# Minibinder mutations against a DUF1659 domain-containing protein

The target was a DUF1659 domain-containing protein from Bacillaceae.

Target sequence: MAQTILIDRQLRLVYDLGLNKEGKQVFKSKTYSNVKPAADSDQLMAAALILSGLQQYPLFAAERLDVNEIQN

Starting binder: MEEIYEKVIRELAKKAGLSEEEIEKLYAVFEALSDDPEGFEKFFFSTLAHFFPVAANMPDEEAIEEVKKYFKELLNQ

This is the structural model for those sequences.
């Protein structure tokens, strides 16, 4: 029976850079790895707000990414 | 968090222009989200690196290495 094993949890912050010369919406992301498995959504959102406040572009999204390995 | 890392990171953050309140918030973020001692160094360096003008436009890996040179100089004072 195959199982999934969480091997990394990541917080990805997506910033809105506005439109480029061609009028296309541009985003920039920064990913923080090695997040505690126990971190809940409130902790992640609080961290996202603090980290986003240290730079000039508005925060578009805060995303949790889980990396899982599939094993037998 | 180890006191030695705290003192050095605090000094580096001050030179990057962060207020005491911002520094405390960064510590709180790391304490809430990370169990990886090696990740602590990477987290702070990757967060702080782009506040330095010499590293502002560098890719993250180059920016981290540039700030690490400054970090070593700070430790030797």
């Amino acid at each position: 029976m195959a199982q999934t094993i969480l091997i990394d949890r990541q917080l990805r912050l997506v910033y809105d850079l506005g439109l480029n010369k061609e009028g296309k919406q541009v985003f920039k992301s920064k990913t923080y790895s090695n997040v505690k498995p126990a971190a809940d959504s409130d902790q992640l959102m609080a961290a996202a707000l603090i980290l986003s406040g240290l730079q000039q572009y508005p925060l578009f999204a805060a995303e949790r990414l889980d990396v899982n390995e599939i094993q037998n | 968090m180890e006191e030695i890392y705290e003192k050095v990171i605090r000094e580096l953050a001050k030179k990057a222009g962060l207020s005491e309140e911002e520094i405390e918030k960064l510590y709180a973020v790391f304490e809430a989200l990370s169990d990886d001692p090696e990740g602590f160094e990477k987290f702070f360096f990757s967060t702080l690196a782009h506040f330095f003008p010499v590293a502002a436009n560098m890719p993250d890996e180059e920016a981290i290495e540039e700030v690490k040179k400054y970090f070593k100089e700070l430790l030797n004072q």

All structures and outcomes here came from computed predictions, and no affinity was measured.

## The loop after helix 2 and binder position 53

The first variant changed the binder's D to N at position 35, and its predicted binding was weaker than that of the starting design, the initial baseline. D35 had sat in a loop against target K36, whereas the variant could not be placed on the target with confidence. Since N is about the same size, the negative charge beside that lysine may have mattered.

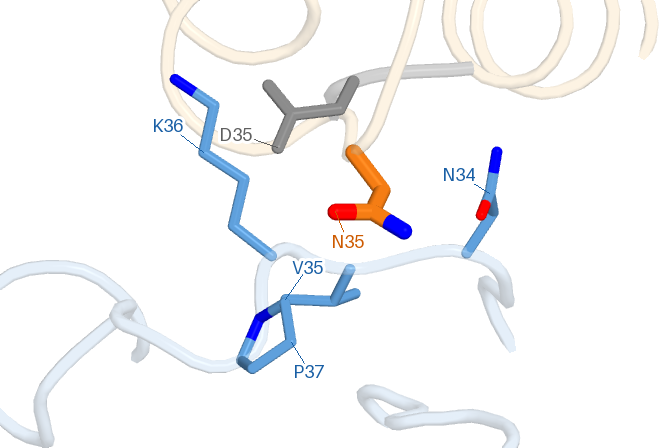
D to N at position 35, with the old side chain in gray, the new one in orange and target N34, V35, K36 and P37 in blue. Only one of the repeated predictions is pictured each time, with dashes for its possible hydrogen bonds; the text goes by what most predictions agree on, which may be fewer bonds.

P to S at position 53, in helix 3, was a predicted gain for binding. The proline had no consistent target contact, while serine hydrogen-bonded to target K28 through both backbone and side chain. Binder H50 also settled against target K28 and K30, and binder L33 against target L11, although the salt bridge from binder D60 to target K30 disappeared. A small hydroxyl side chain apparently suited this polar spot, and S53 joined the baseline.

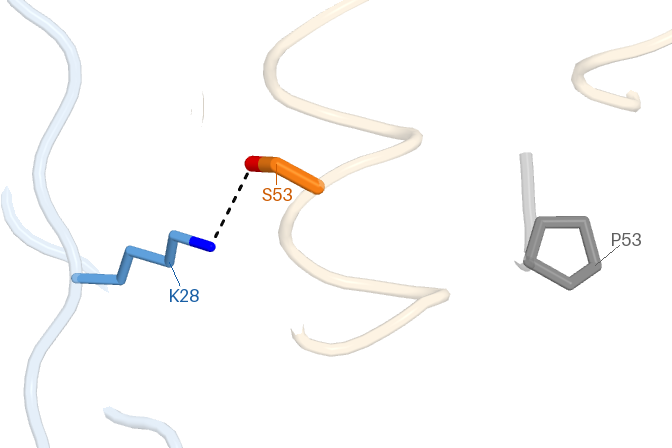
P to S at position 53 near target K28, with the old binder superimposed on the new pose.

With S to D at position 34, predicted affinity fell relative to the new baseline. This loop residue only grazed target N34 and K36 as serine, and aspartate added just a slight touch on target S33. Binder D35 gained a backbone hydrogen bond to target N34, but binder L33 left target L11, hinting at a less favorable loop arrangement.

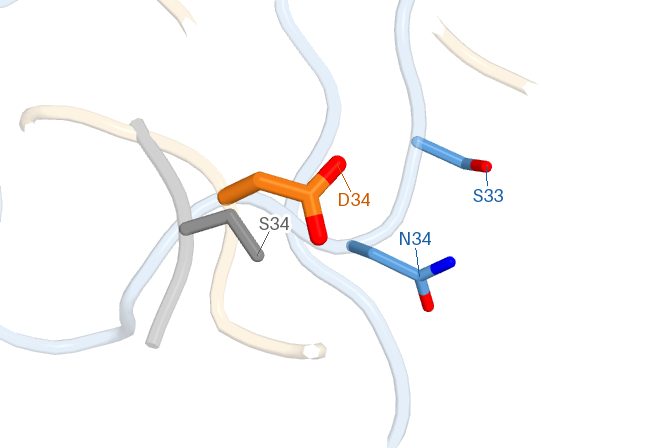
S to D at position 34, beside target S33 and N34.

## Helix 3 and the target's K28 to S33 stretch

Modelled binding deteriorated sharply after E to I at position 31 together with S to T at position 53. Position 31, in helix 2, only brushed target K36 either way. T53 lost the serine's hydrogen bonds to target K28, and binder L18, L33 and H50 lost contacts too, though L33 picked up target V35. Threonine's extra methyl may have fitted poorly, but neither mutation was tested alone.

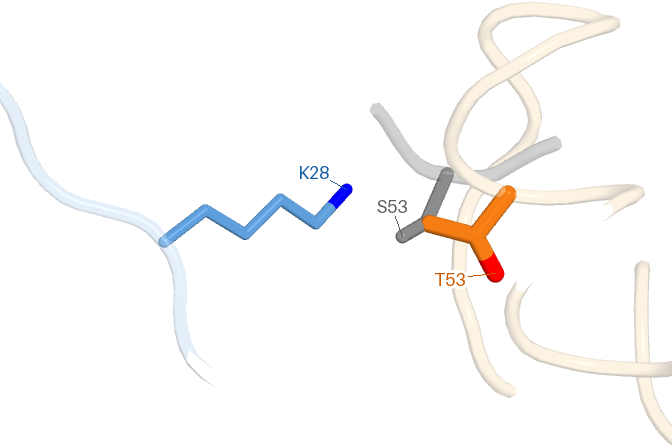
S to T at position 53, beside target K28.

For S to F at position 46, predicted binding was far weaker than the baseline's. The serine in helix 3 had lightly touched target K30 and Y32, and the variant yielded no reliable complex. There may have been too little room for an aromatic ring.

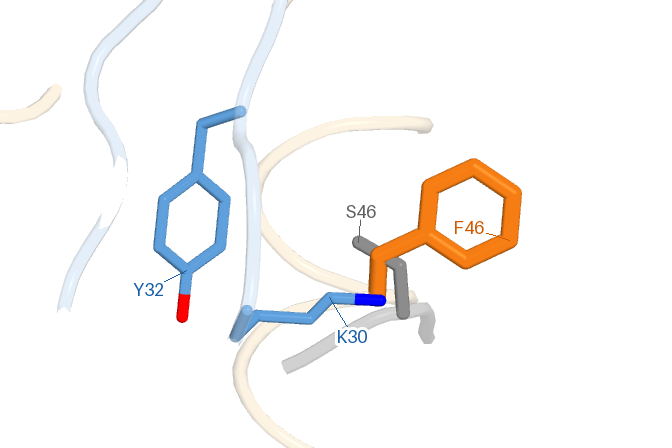
S to F at position 46, with target K30 and Y32.

S to W at position 53 was a large predicted loss. Serine's hydrogen bonds to target K28 gave way to a model with no trustworthy placement. Having now fared better than P and W, serine looked well matched to a site that rewarded a small hydrogen-bonding residue.

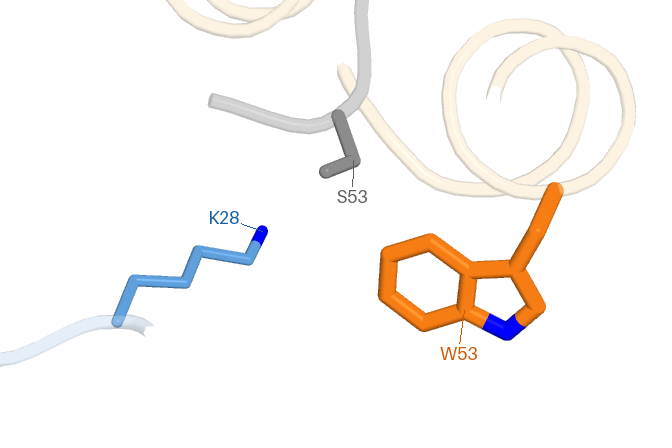
S to W at position 53 near target K28, with the variant superimposed on the earlier pose.

Following T to N at position 47, also in helix 3, predicted affinity rose above the baseline. Threonine had hydrogen-bonded to target Y32. Asparagine instead lay against that residue and bonded to the backbone of target S33, which its longer amide side chain was probably better able to reach.

The binder shifted as well. Its L33 and F43 met target V35 and its K42 met target N34, while binder L26, L33 and F43 gave up target L54, L11 and Y32, respectively. N47 was carried forward alongside S53.

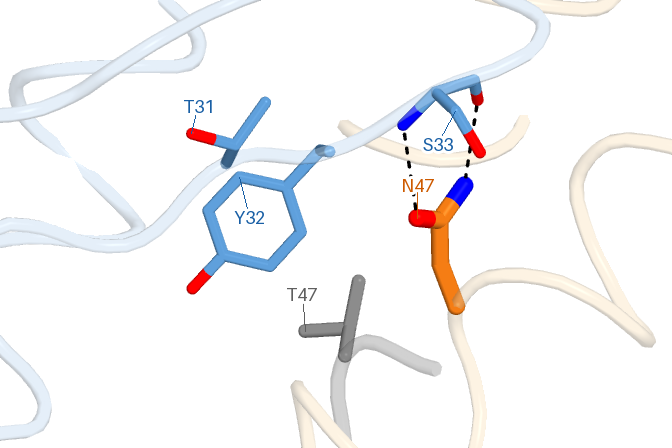
T to N at position 47 with target T31, Y32 and S33, the old binder superimposed on the new pose.

## The hydrophobic patch and its polar borders

Computed binding worsened greatly after V to A at position 29 combined with S to D at position 34. Alanine in helix 2 still touched target A47, I50 and L51, though with less side chain to bury, and position 34 stayed marginal to target K36. Binder A32 lost its backbone hydrogen bond to K36, while binder L33 regained target L11. Because D34 had already fared poorly alone, the loss could not be pinned on A29.

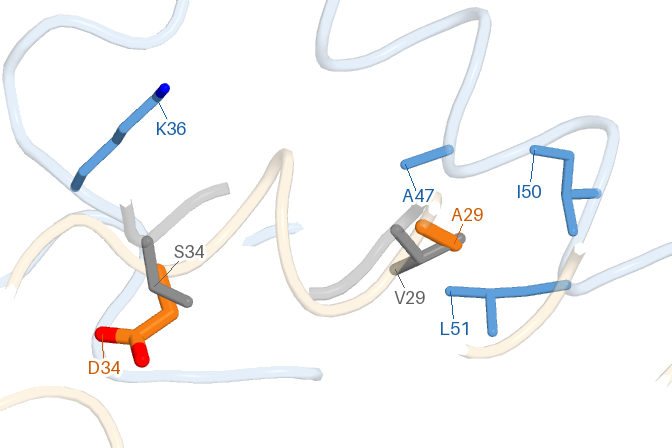
V to A at position 29 and S to D at position 34, with target K36, A47, I50 and L51.

The variant with S to H at position 46 and D to Q at position 60 was predicted to bind far more weakly than the baseline. In this baseline, S46 hydrogen-bonded to target N34, and D60 in helix 4 again formed a salt bridge with target K30. Histidine kept the bond to N34 and added packing, but neutral glutamine hardly reached K30, and binder S53 lost its own hydrogen bond to that lysine. Either lost charge pairing or extra bulk at 46 could have been responsible.

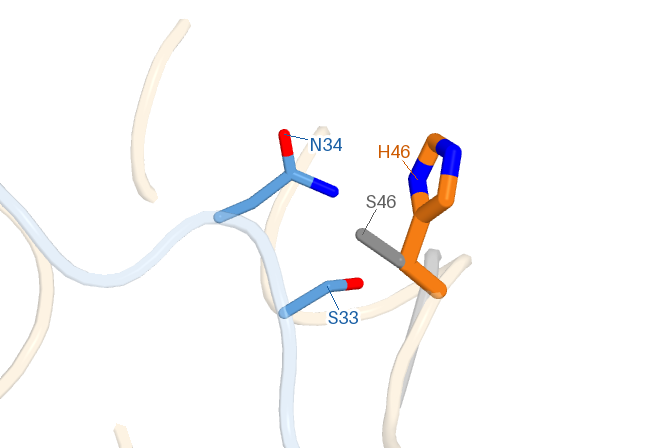
S to H at position 46, beside target S33 and N34.

F to Y at position 51 was a heavy loss for predicted binding. The phenylalanine in helix 3 had rested on target Y32 and L51, whereas tyrosine lay against target L54. Binder L18 and E22 came off L54, and binder H50 came off Y32. The added hydroxyl was probably hard to accommodate in this greasy patch, displacing the ring and its neighbors.

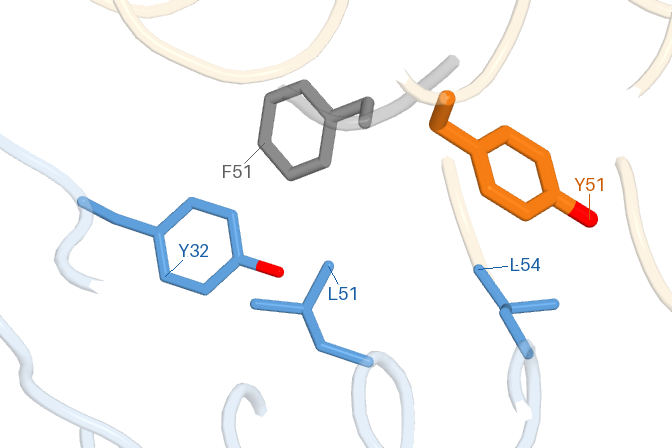
F to Y at position 51, with target Y32, L51 and L54.

When S to D at position 34 was tried alone on this baseline, predicted affinity dropped steeply. Both residues merely skimmed target K36. Binder F43 gained target Y32 and binder L18 lost target L54, changes that did little to explain so large a drop. A nearby lysine was evidently not enough to make an acid useful.

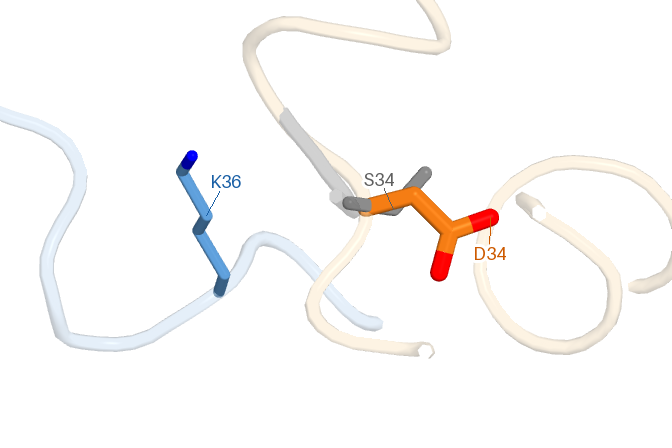
S to D at position 34, near target K36.

Modelled binding deteriorated badly after L to V at position 26 plus L to E at position 33, both in helix 2. L26 had only grazed target I50, L51 and L54, but L33 had packed against target V35 and A47 and shared a backbone hydrogen bond with K36. The variant had no dependable pose. Putting a charge into that nonpolar contact was the likelier cause, though the mutations were not separated.

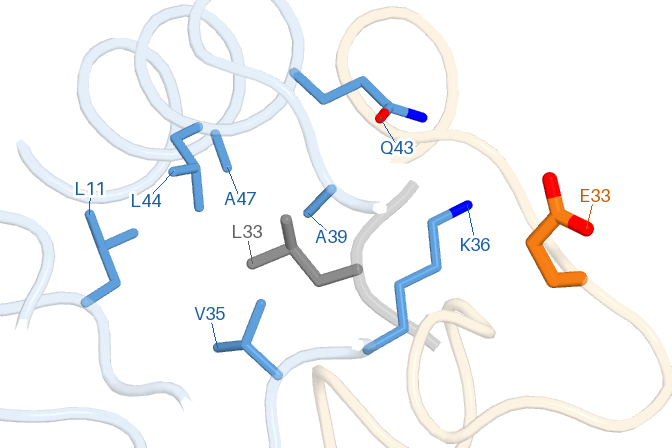
L to E at position 33, superimposed on the earlier pose among target L11, V35, K36, A39, Q43, L44 and A47.

Predicted binding for F to L at position 43, in helix 3, was much weaker than for the baseline. Leucine kept the phenylalanine's contact with target V35 and added target N34, while binder L26 regained target L54. These contacts did not explain the loss. The larger ring may have filled space better or supported the binder's own fold.

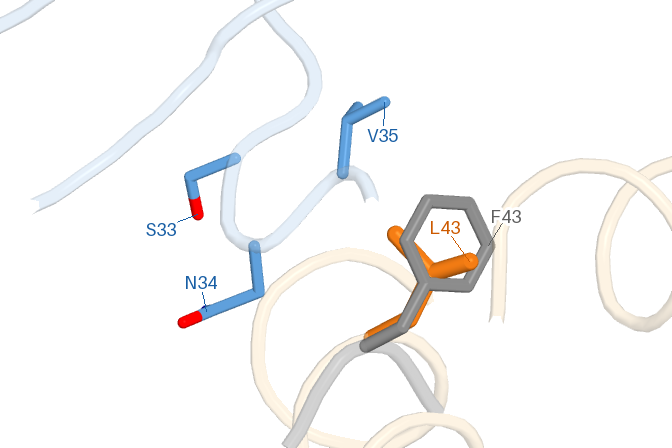
F to L at position 43, with target S33, N34 and V35.

V to T at position 29 with D to S at position 60 was a major predicted loss. Threonine retained target A47 and L51 but lost I50, serine gave up the salt bridge to target K30, and binder F51 came off target Y32 and L51. A hydroxyl in the hydrophobic patch and a missing charge were both plausible costs, and this pair could not distinguish them.

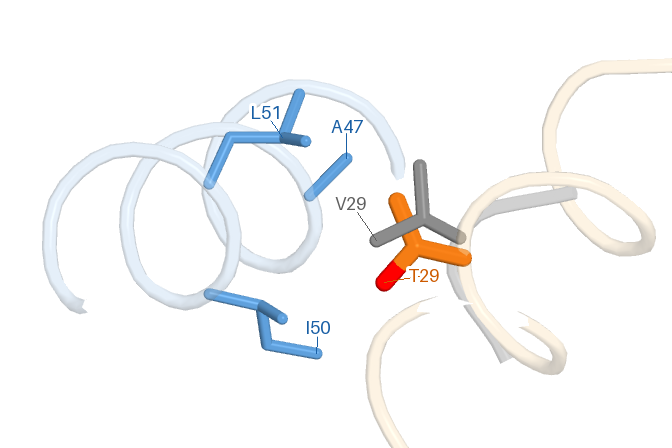
V to T at position 29, against target A47, I50 and L51.

## The target's Y32 to K36 segment and neighboring helix

Following D to V at position 35, predicted affinity fell far below the baseline. Aspartate had lain against target K36, and valine left the complex without a confident placement. N and V both removed the negative charge, which supported a role for an acid here, although aspartate might also have shaped the loop.

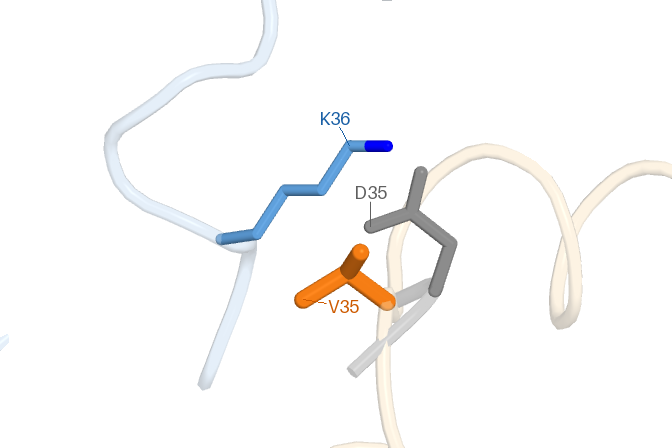
D to V at position 35, beside target K36.

Computed binding worsened greatly after N to L at position 47. Asparagine had packed against target Y32 and bonded to the S33 backbone, while the leucine variant found no convincing pose. Leucine is similar in size but its side chain cannot hydrogen-bond. T and N both did so here, suggesting that this position needed a polar group.

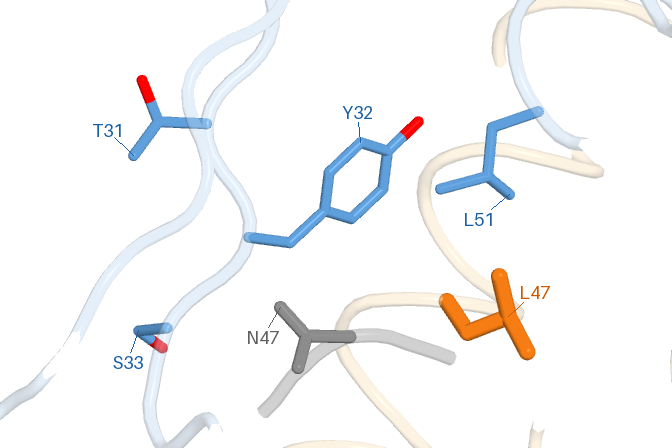
N to L at position 47 near target T31, Y32, S33 and L51, with the variant superimposed on the earlier pose.

The variant with E to K at position 6 and A to L at position 32 was predicted to bind more strongly than the baseline. Position 6, in helix 1, had no stable target contact before or after. In helix 2, L32 kept alanine's backbone hydrogen bond to target K36 and reached target Q43, A46 and A47, although binder K25 left target I50. Covering those small alanines with a larger nonpolar side chain was a plausible benefit, but a contribution from K6 could not be excluded. Both mutations entered the baseline.

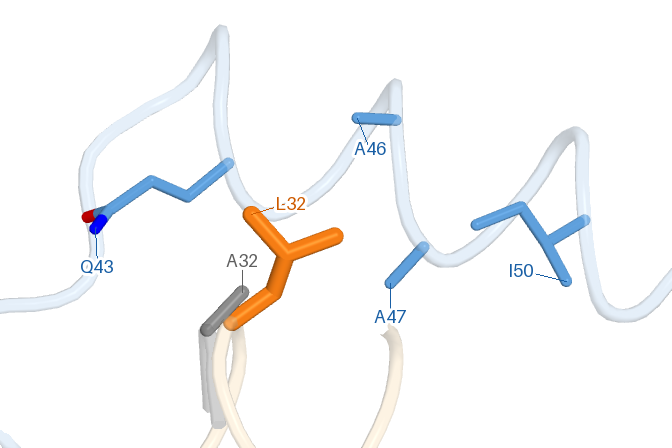
A to L at position 32, with target Q43, A46, A47 and I50.

E to D at position 22, in helix 2, was a predicted loss for binding. Both residues touched target L54, and the variant even restored contacts from binder K25 to target I50 and binder L26 to L54. The contacts gave no clear reason, though aspartate is shorter and generally less comfortable in a helix. E22 was retained.

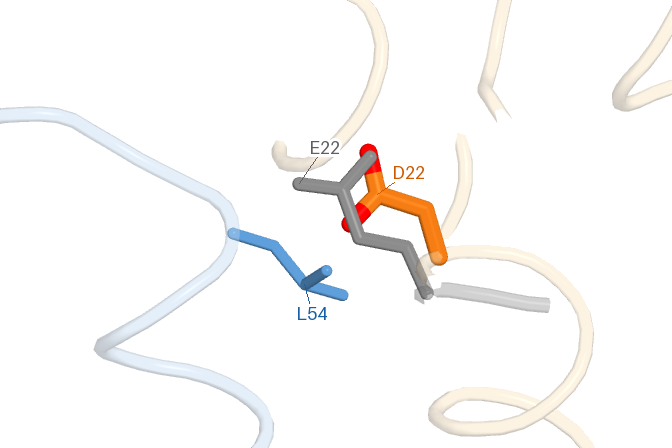
E to D at position 22, beside target L54.

## The whole interface

The best design combined E to K at position 6, A to L at position 32, T to N at position 47 and P to S at position 53. It was predicted to bind far better than the start, with a confidently modelled interface.

Final binder: MEEIYKKVIRELAKKAGLSEEEIEKLYAVFELLSDDPEGFEKFFFSNLAHFFSVAANMPDEEAIEEVKKYFKELLNQ

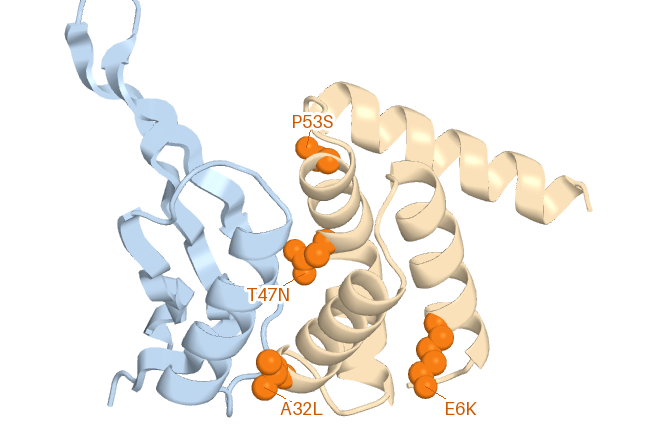
The final complex, with the target in pale blue, the binder in pale orange and side chains that differ from the start as orange spheres.

The predictions favored nonpolar coverage of the target's helical face. Binder V29, L32 and L33 shared the surface around target A47, with L32 and L33 also bonding to K36 through their backbones. Binder L18, E22 and V54 covered target L54. Phenylalanine was preferred at binder position 43, against target V35, and at 51, against target Y32 and L51.

Along the target's strand and loop, the models favored compact polar residues: binder N47 for the S33 backbone, S46 for N34 and S53 for K30. They also favored keeping binder D35 beside target K36, and more tentatively D60 beside K30, since D60 was only changed in pairs.

The choices to avoid, on these predictions, were bulky rings at binder positions 46 and 53, aspartate at 22 or 34, N or V at 35, leucine at 43 or 47, and tyrosine at 51. Paired mutations also cautioned against polar or charged side chains at 29 and 33.